Shaping a nanobody against a Bacteroidota clan AA aspartic protease

Aromatic side chains favor burial away from water, whereas charged groups pay for burial unless they find a partner. This site on a clan AA aspartic protease from Bacteroidota posed both problems, with a helical tryptophan and phenylalanine lying beside lysines, polar strands and acidic loops. All structures and binding outcomes here were model predictions, so experiments might show something different.

Target sequence: MGLTYAKIQLENQYDEYSWFEGKIAKDKVRSVVVNMLIDTGAIRMAINETILAQLGLKKGFKMNAALADGSIKTLELVSGIKVSFGDRTCYTDAFVLPGNTEPLLGAIPIEAMDLVVISSENKLQYNPKHPDGALFSLK

Starting nanobody: QLQLVESGGGLVQAGGSMRLSCAASGKRVLEVMGWHRQAPGKQRELVAAISDIYTRYDDSVKGRFTISRDNTKNTVYLQMNSLKVEDTAVYYCARELLTPDGKDYWGQGTQVTVSS

Predicted starting complex, target first:
Amino acid sequence: MGLTYAKIQLENQYDEYSWFEGKIAKDKVRSVVVNMLIDTGAIRMAINETILAQLGLKKGFKMNAALADGSIKTLELVSGIKVSFGDRTCYTDAFVLPGNTEPLLGAIPIEAMDLVVISSENKLQYNPKHPDGALFSLK
Amino acid sequence: QLQLVESGGGLVQAGGSMRLSCAASGKRVLEVMGWHRQAPGKQRELVAAISDIYTRYDDSVKGRFTISRDNTKNTVYLQMNSLKVEDTAVYYCARELLTPDGKDYWGQGTQVTVSS
Repeated sequence: MGLTYAKIQLENQYDEYSWFEGKIAKDKVRSVVVNMLIDTGAIRMAINETILAQLGLKKGFKMNAALADGSIKTLELVSGIKVSFGDRTCYTDAFVLPGNTEPLLGAIPIEAMDLVVISSENKLQYNPKHPDGALFSLK
Repeated sequence: QLQLVESGGGLVQAGGSMRLSCAASGKRVLEVMGWHRQAPGKQRELVAAISDIYTRYDDSVKGRFTISRDNTKNTVYLQMNSLKVEDTAVYYCARELLTPDGKDYWGQGTQVTVSS
């Protein structure tokens, strides 16, 4: 099986809110499109410092993250990211990886957007059980 | 391609009501949508905008206009009540923020004329 990548739109949620309040112009809402690795083995999204700077978000709390080699690192967590895939969106946080380390989309935003990964096709898509919009169980 | 088609405009007396519709054709794109208007001799101005969690209204229409959407019909609405002659304009539907291809999307516009 190959790796799965998808074009993911990321936006500064605080800028979007400021625009809705009439405090900034539309072209001041910071955003970026990233070809992100889709990794259901990771829980949270991870971005890198280059993407963080493009979004103009501030680092917040530190948390421990287990890396693929089994080591544990303390990484900063950033909040206020609007994530979009097509017309599915969520608001989430992300770990900040150093430098230009490859970012990834983890399980939380995938589930929050009601998406599925088709590993045999290396494809991220809408949950086919809910083609007309996200649907979540509260059971 | 996202295409936006406005409807529901026309002539109405001051104090009356009108509902505009904006149907998005193609794939669904209803993340952040807005209504703008352009009166003769004036610049186009934002009237209202809507997202999943926020709404915004220009001060001149607050309490009179309501933006809403129906995601099952991929349609955005502008309910306009207590219309004034000053509301006379061409009304345009637009996708406001984040676009997959980096382009702004606008409808063709629908004329609203408020007579005294």

Numbering ran sequentially along each chain, without an antibody scheme. Each variant was made from the template, the best design up to that point. Residues belong to the nanobody unless marked as the target's.

1. The predicted outcome of p.Ser51Arg/p.Pro100Leu was a large loss of binding. In the template, CDR2 Ser51 lay against target Phe20 and CDR3 Pro100 grazed target Gln9. The variant could not be placed reliably, leaving crowding by arginine and altered loop shape as possible causes.

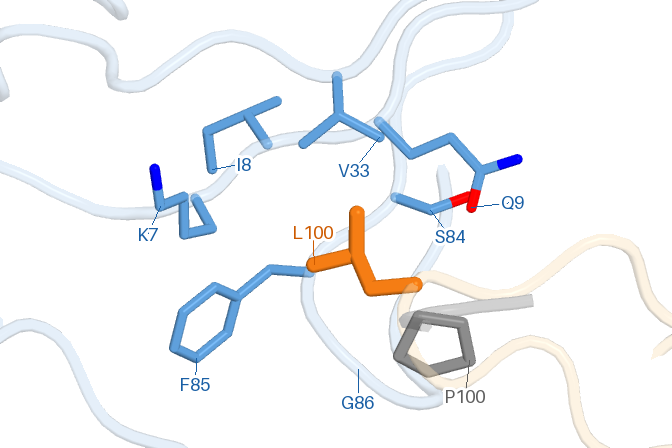
The p.Pro100Leu site near target Gln9 and Val33, with the old side chain gray, the new one orange and target residues blue. Here and below, any dashes link polar atoms that lie close in one sampled model; only those that persist from model to model count as bonds in the text.

2. Given p.Glu31Asn, the variant was expected to surpass the template in binding, and replaced it. This CDR1 residue exchanged a salt bridge with target Lys82 for a hydrogen bond. A neutral amide may have been cheaper to bury than a carboxylate.

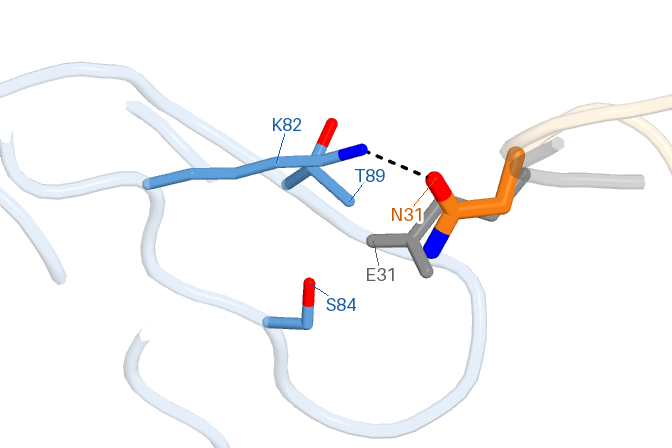
The p.Glu31Asn site with target Lys82, Ser84 and Thr89.

3. Modelled binding after p.Arg28Gln/p.Asp52Phe/p.Tyr54Phe was far worse than the template's. CDR1 Arg28 had rested against target Asp87, while Asp52 and Tyr54 in CDR2 had hydrogen-bonded to target Thr89 and Gln13, respectively. Phenylalanine side chains could supply neither bond, but no dependable structure emerged to test that explanation.

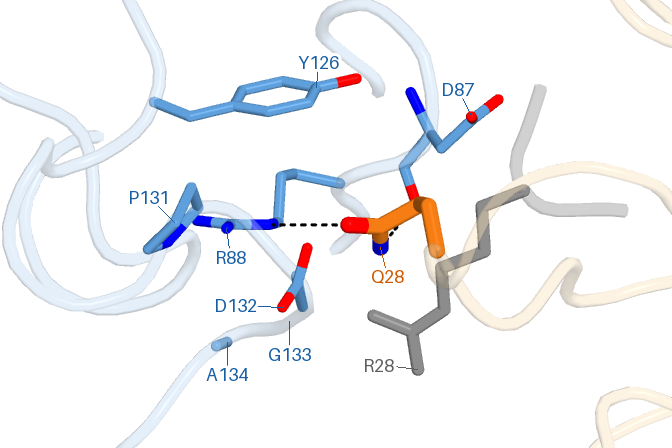
The p.Arg28Gln site with target Asp87, Tyr126 and Asp132.

4. The outcome of p.Ala49Leu/p.Leu98Thr was a predicted gain in binding, and both mutations were kept. Position 49 in CDR2 still met target Trp19 and Phe20, now with a larger hydrophobic group. CDR3 Leu98 had touched target Lys26 and Val29 and bonded through its backbone to target Gln9. Thr98 hydrogen-bonded to target Gln9, Glu11 and, through its backbone, Ser31, while contacting target Trp19 and Lys26. Either mutation could have supplied the gain.

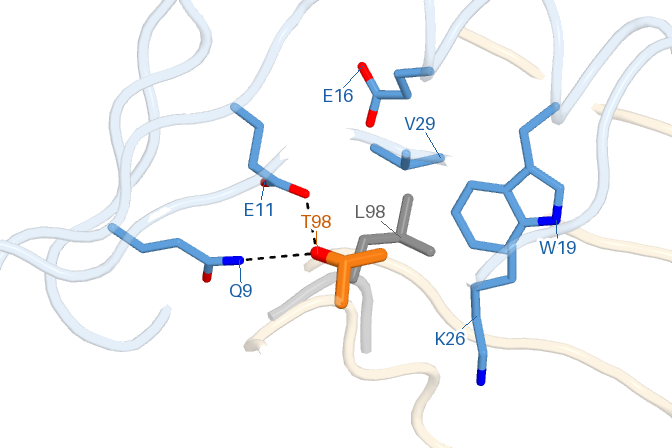
The p.Leu98Thr site with target Gln9, Glu11, Trp19 and Lys26.

5. Given p.Arg28Tyr/p.Pro100Leu, binding was expected to fall far short of the template's. Arg28 had formed a salt bridge with target Asp132, which tyrosine could not reproduce, and Pro100 had only brushed target Ser31 and Val33. The variant's placement was uncertain, and neither mutation could be singled out.

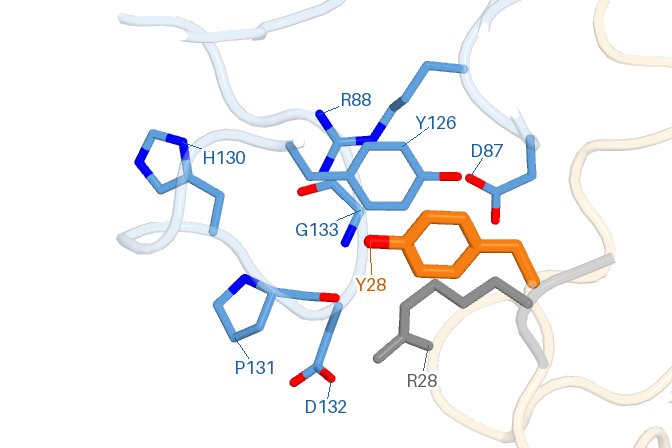
The p.Arg28Tyr site near target Asp87 and Asp132, with the variant superimposed on the earlier pose.

6. Computed binding after p.Glu96Leu was far worse than the template's. This CDR3 position still touched target Trp19 but lost its salt bridge to target Lys26, suggesting that the charge mattered. Hydrogen bonds from Asn31 to target Lys82 and Thr98 to target Gln9 also disappeared, although the Leu97 backbone gained one to target Lys26.

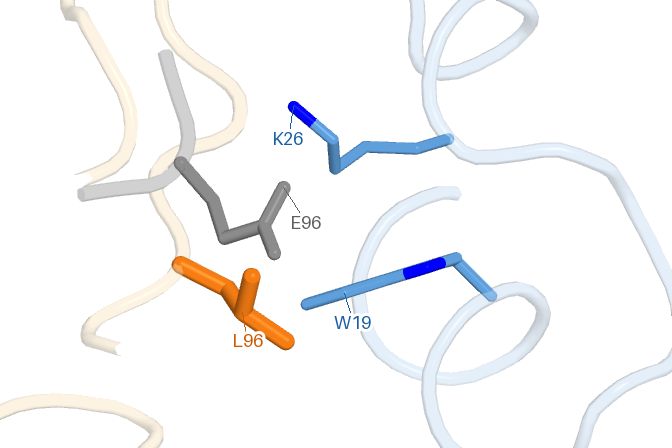
The p.Glu96Leu site with target Trp19 and Lys26.

7. The predicted result of p.Ile53Arg/p.Leu97Thr/p.Thr99Gly was a gain in binding, making this the template. CDR2 position 53 still lay against target Tyr91, and CDR3 position 97 still skimmed target Lys26. Gly99 largely gave up threonine's packing against target Gln9 and Val33. New hydrogen bonds joined the backbones of Arg28 and target Asp87, and the Thr98 backbone to target Gln9. The loops may have settled better, though no mutation was isolated.

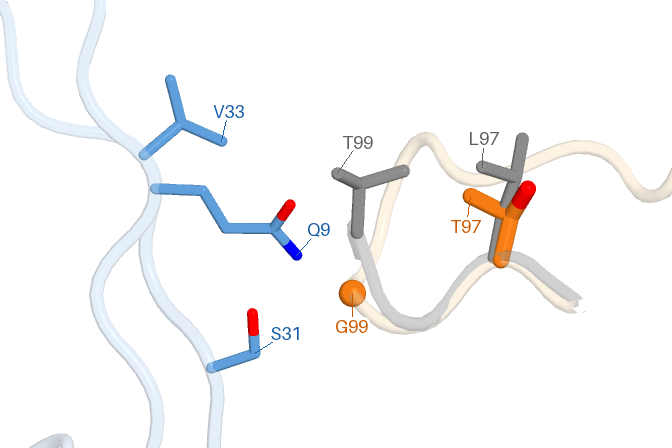
The p.Leu97Thr/p.Thr99Gly sites with target Gln9, Ser31 and Val33.

8. Given p.Asp104Phe, the variant was expected to bind less well than the template. A CDR3 salt bridge to target Lys26 became simple packing, again suggesting that this lysine favored acidic partners. Arg28 also lost its bonds to target Asp87, and Thr98 its contact with target Trp19.

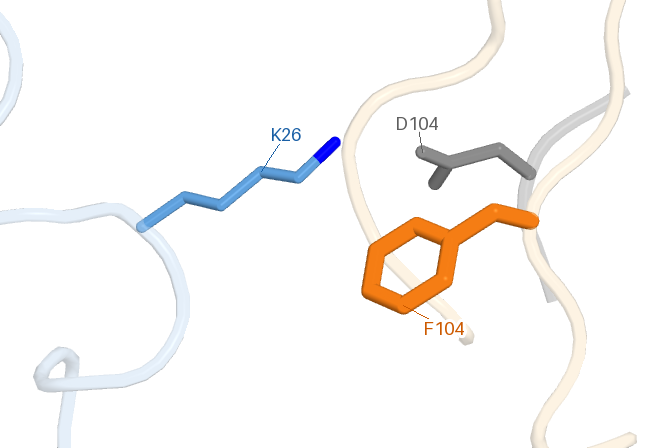
The p.Asp104Phe site with target Lys26.

9. Predicted binding after p.Thr98Phe was worse than the template's. The ring touched target Glu11, Trp19, Lys26 and Val29, but threonine's hydrogen bonds to target Gln9 and Glu11 were gone, as was that from Tyr54 to target Gln13. Packing apparently did not repay the polar losses.

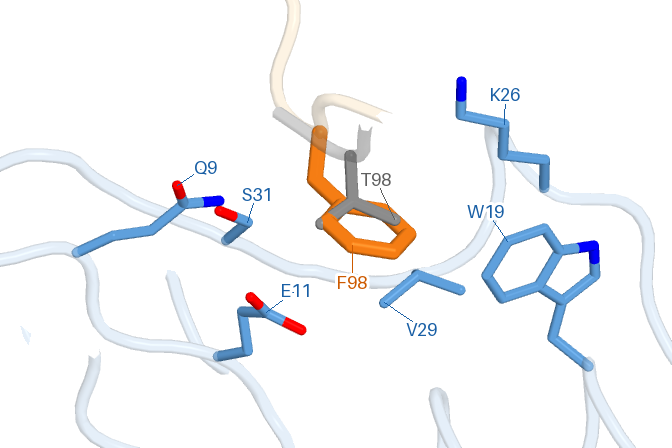
The p.Thr98Phe site with target Gln9, Glu11, Trp19 and Val29.

10. The outcome of p.Arg53Met was no real change in predicted binding, so Arg53 stayed. Methionine lay against target Tyr91 as arginine had, suggesting that a flexible chain sufficed without charge. Ser51 gained a hydrogen bond to target Glu16, while Arg28 lost its backbone bond to target Asp87.

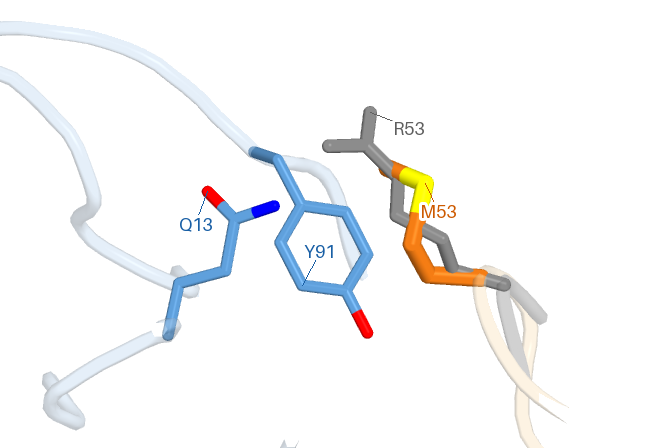
The p.Arg53Met site with target Gln13 and Tyr91.

11. Given p.Arg28Asn/p.Arg53His, binding was expected to fall far below the template's. Arg28 had bonded to target Asp87, Tyr126 and Asp132, whereas the shorter, neutral asparagine merely rested against that tyrosine. His53 still met target Tyr91, but Asn31 lost its hydrogen bond to target Ser84. The lost arginine network was a plausible cause, though histidine could have contributed.

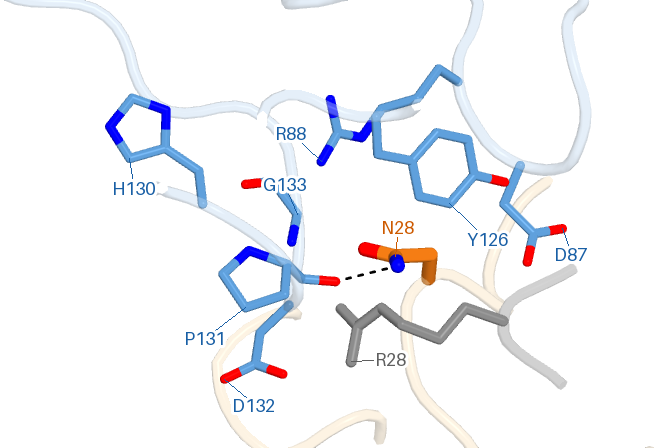
The p.Arg28Asn site with target Asp87, Tyr126 and Asp132.

12. Modelled binding after p.Val32His/p.Arg53Glu/p.Arg56Leu was much poorer than the template's. CDR1 Val32 had covered target Trp19 and Phe20, and Arg53 had met target Tyr91. CDR2 Arg56 had touched target Phe20 and bonded to the backbone of target Trp19. Without a trustworthy pose, disruption around these aromatics remained an inference.

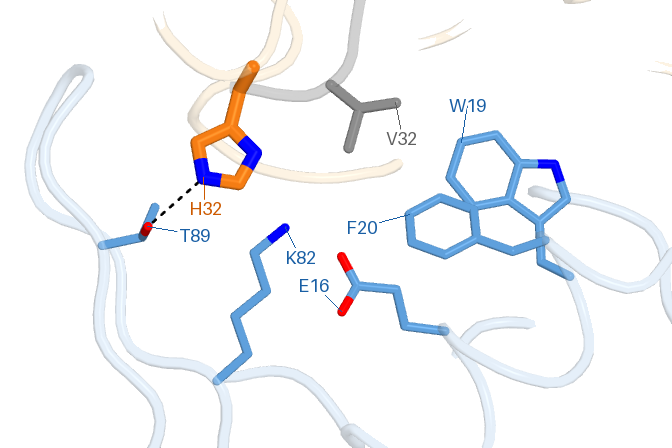
The p.Val32His site with target Glu16, Trp19 and Phe20.

13. The computed outcome of p.Asn31Phe/p.Val32His was a large loss of binding. Phe31 touched target Thr89 in place of hydrogen-bonding to target Lys82 and Ser84. His32 kept valine's aromatic contacts and added a hydrogen bond to target Glu16, but Arg28 lost its bonds to target Asp87. The broken polar contacts probably outweighed the new one.

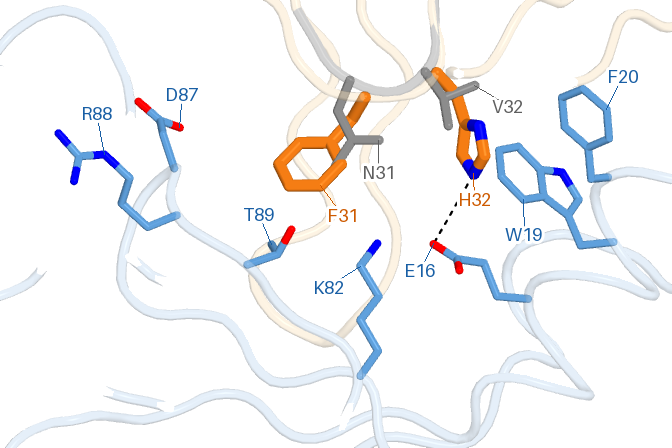
The p.Asn31Phe/p.Val32His sites near target Glu16, Trp19 and Thr89, with the old binder superimposed on the new pose.

14. Given p.Thr55Ile/p.Glu96Leu/p.Gly99Leu, the variant was expected to trail the template in binding. CDR2 position 55 still only grazed target Phe20, Leu96 lacked the salt bridge to target Lys26, and Leu99 reached target Ser84. The pose shifted, adding Arg56 contacts with target Phe20 and Glu21 but breaking Asn31's hydrogen bonds. This rearrangement may have softened the penalty seen with p.Glu96Leu alone.

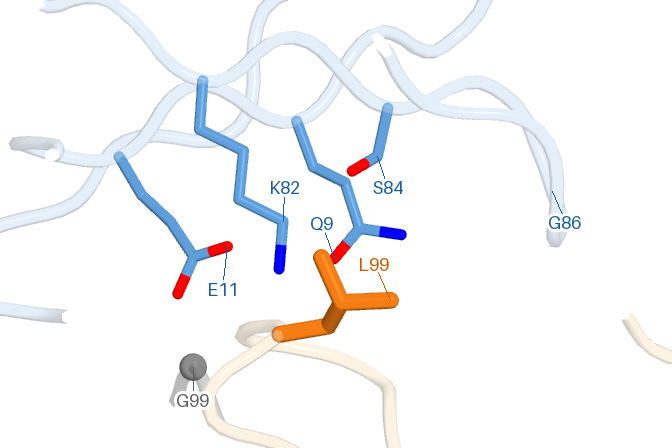
The p.Gly99Leu site near target Gln9 and Ser84, with the old binder superimposed on the new pose.

15. Predicted binding after p.Leu49Phe/p.Glu96Tyr was far weaker than the template's. Both original residues had adjoined target Trp19, and Glu96 had paired with target Lys26. The rings removed that charge pairing and may have crowded the helix, but no reliable complex was obtained.

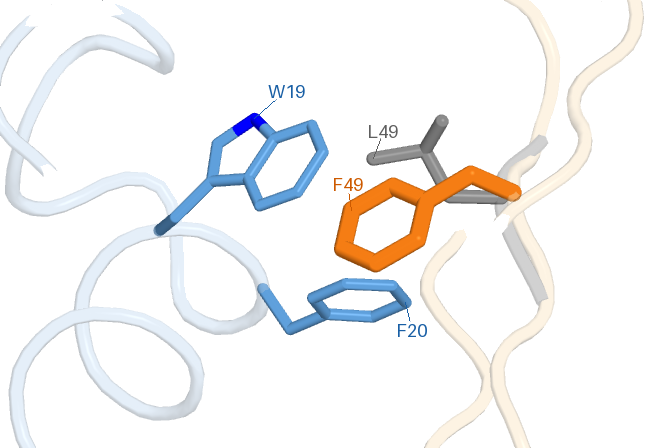
The p.Leu49Phe site near target Trp19 and Phe20, with the variant superimposed on the earlier pose.

16. The outcome of p.Leu30Tyr/p.Asn31Asp/p.Asp104Pro was a large predicted loss of binding. CDR1 position 30 remained in marginal contact with target Asp87. Asp31 formed a salt bridge with target Lys82 but approached the like charge of target Glu11. Pro104 forfeited the bridge to target Lys26, and Arg28 its bonds to target Asp87. Poorer charge matching was a likely cause.

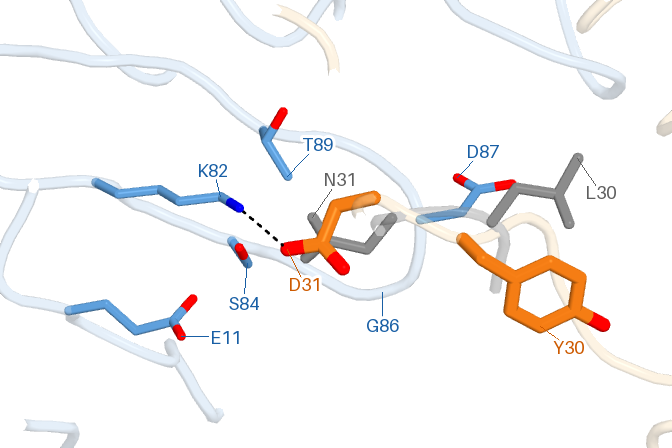
The p.Leu30Tyr/p.Asn31Asp sites with target Glu11, Lys82 and Asp87.

17. Given p.Arg53Phe, the variant was expected to fall far short of the template in binding. Contact with target Tyr91 persisted, so local packing did not explain the result. Arg28, however, lost its bonds to target Asp87 and Asp132, suggesting that the rigid ring disturbed how CDR1 sat.

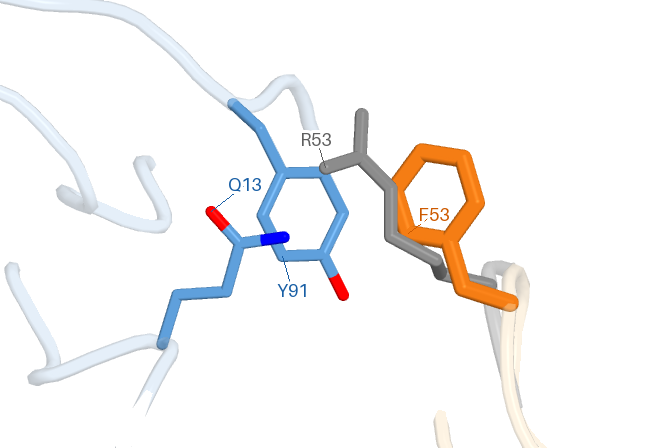
The p.Arg53Phe site with target Gln13 and Tyr91.

The best design was variant 7, which carried p.Glu31Asn/p.Ala49Leu/p.Ile53Arg/p.Leu97Thr/p.Leu98Thr/p.Thr99Gly. It was predicted to bind far better than the start, through a confidently modelled interface.

Final nanobody: QLQLVESGGGLVQAGGSMRLSCAASGKRVLNVMGWHRQAPGKQRELVALISDRYTRYDDSVKGRFTISRDNTKNTVYLQMNSLKVEDTAVYYCARETTGPDGKDYWGQGTQVTVSS

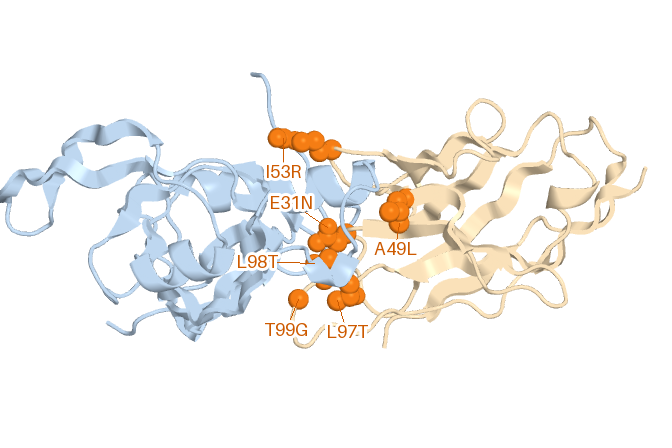
The whole final complex, with the target pale blue, the binder pale orange and side chains differing from the start as orange spheres.

Overall, the predictions favored a hydrophobic center surrounded by matched polar groups. Val32 and Leu49 covered target Trp19 and Phe20 with aliphatic side chains, supported by Ser51, Tyr54 and Arg56. Around them, the preferred residues were acidic Glu96 and Asp104 for target Lys26, and long, positive Arg28 for the target loops bearing Asp87 and Asp132. Small, neutral hydrogen-bonding groups suited position 31, facing target Lys82 and Ser84, and position 98, facing target Gln9 and Glu11. Asp52 bonded to target Thr89, and flexible arginine or methionine at 53 suited target Tyr91.

The predictions disfavored hydrophobic replacements for the acids at 96 and 104, phenylalanine at 53 or 98, and negative charge at 31. Replacing Arg28, Val32 or Pro100 also accompanied large predicted losses, although only alongside other mutations, so those cautions were less certain.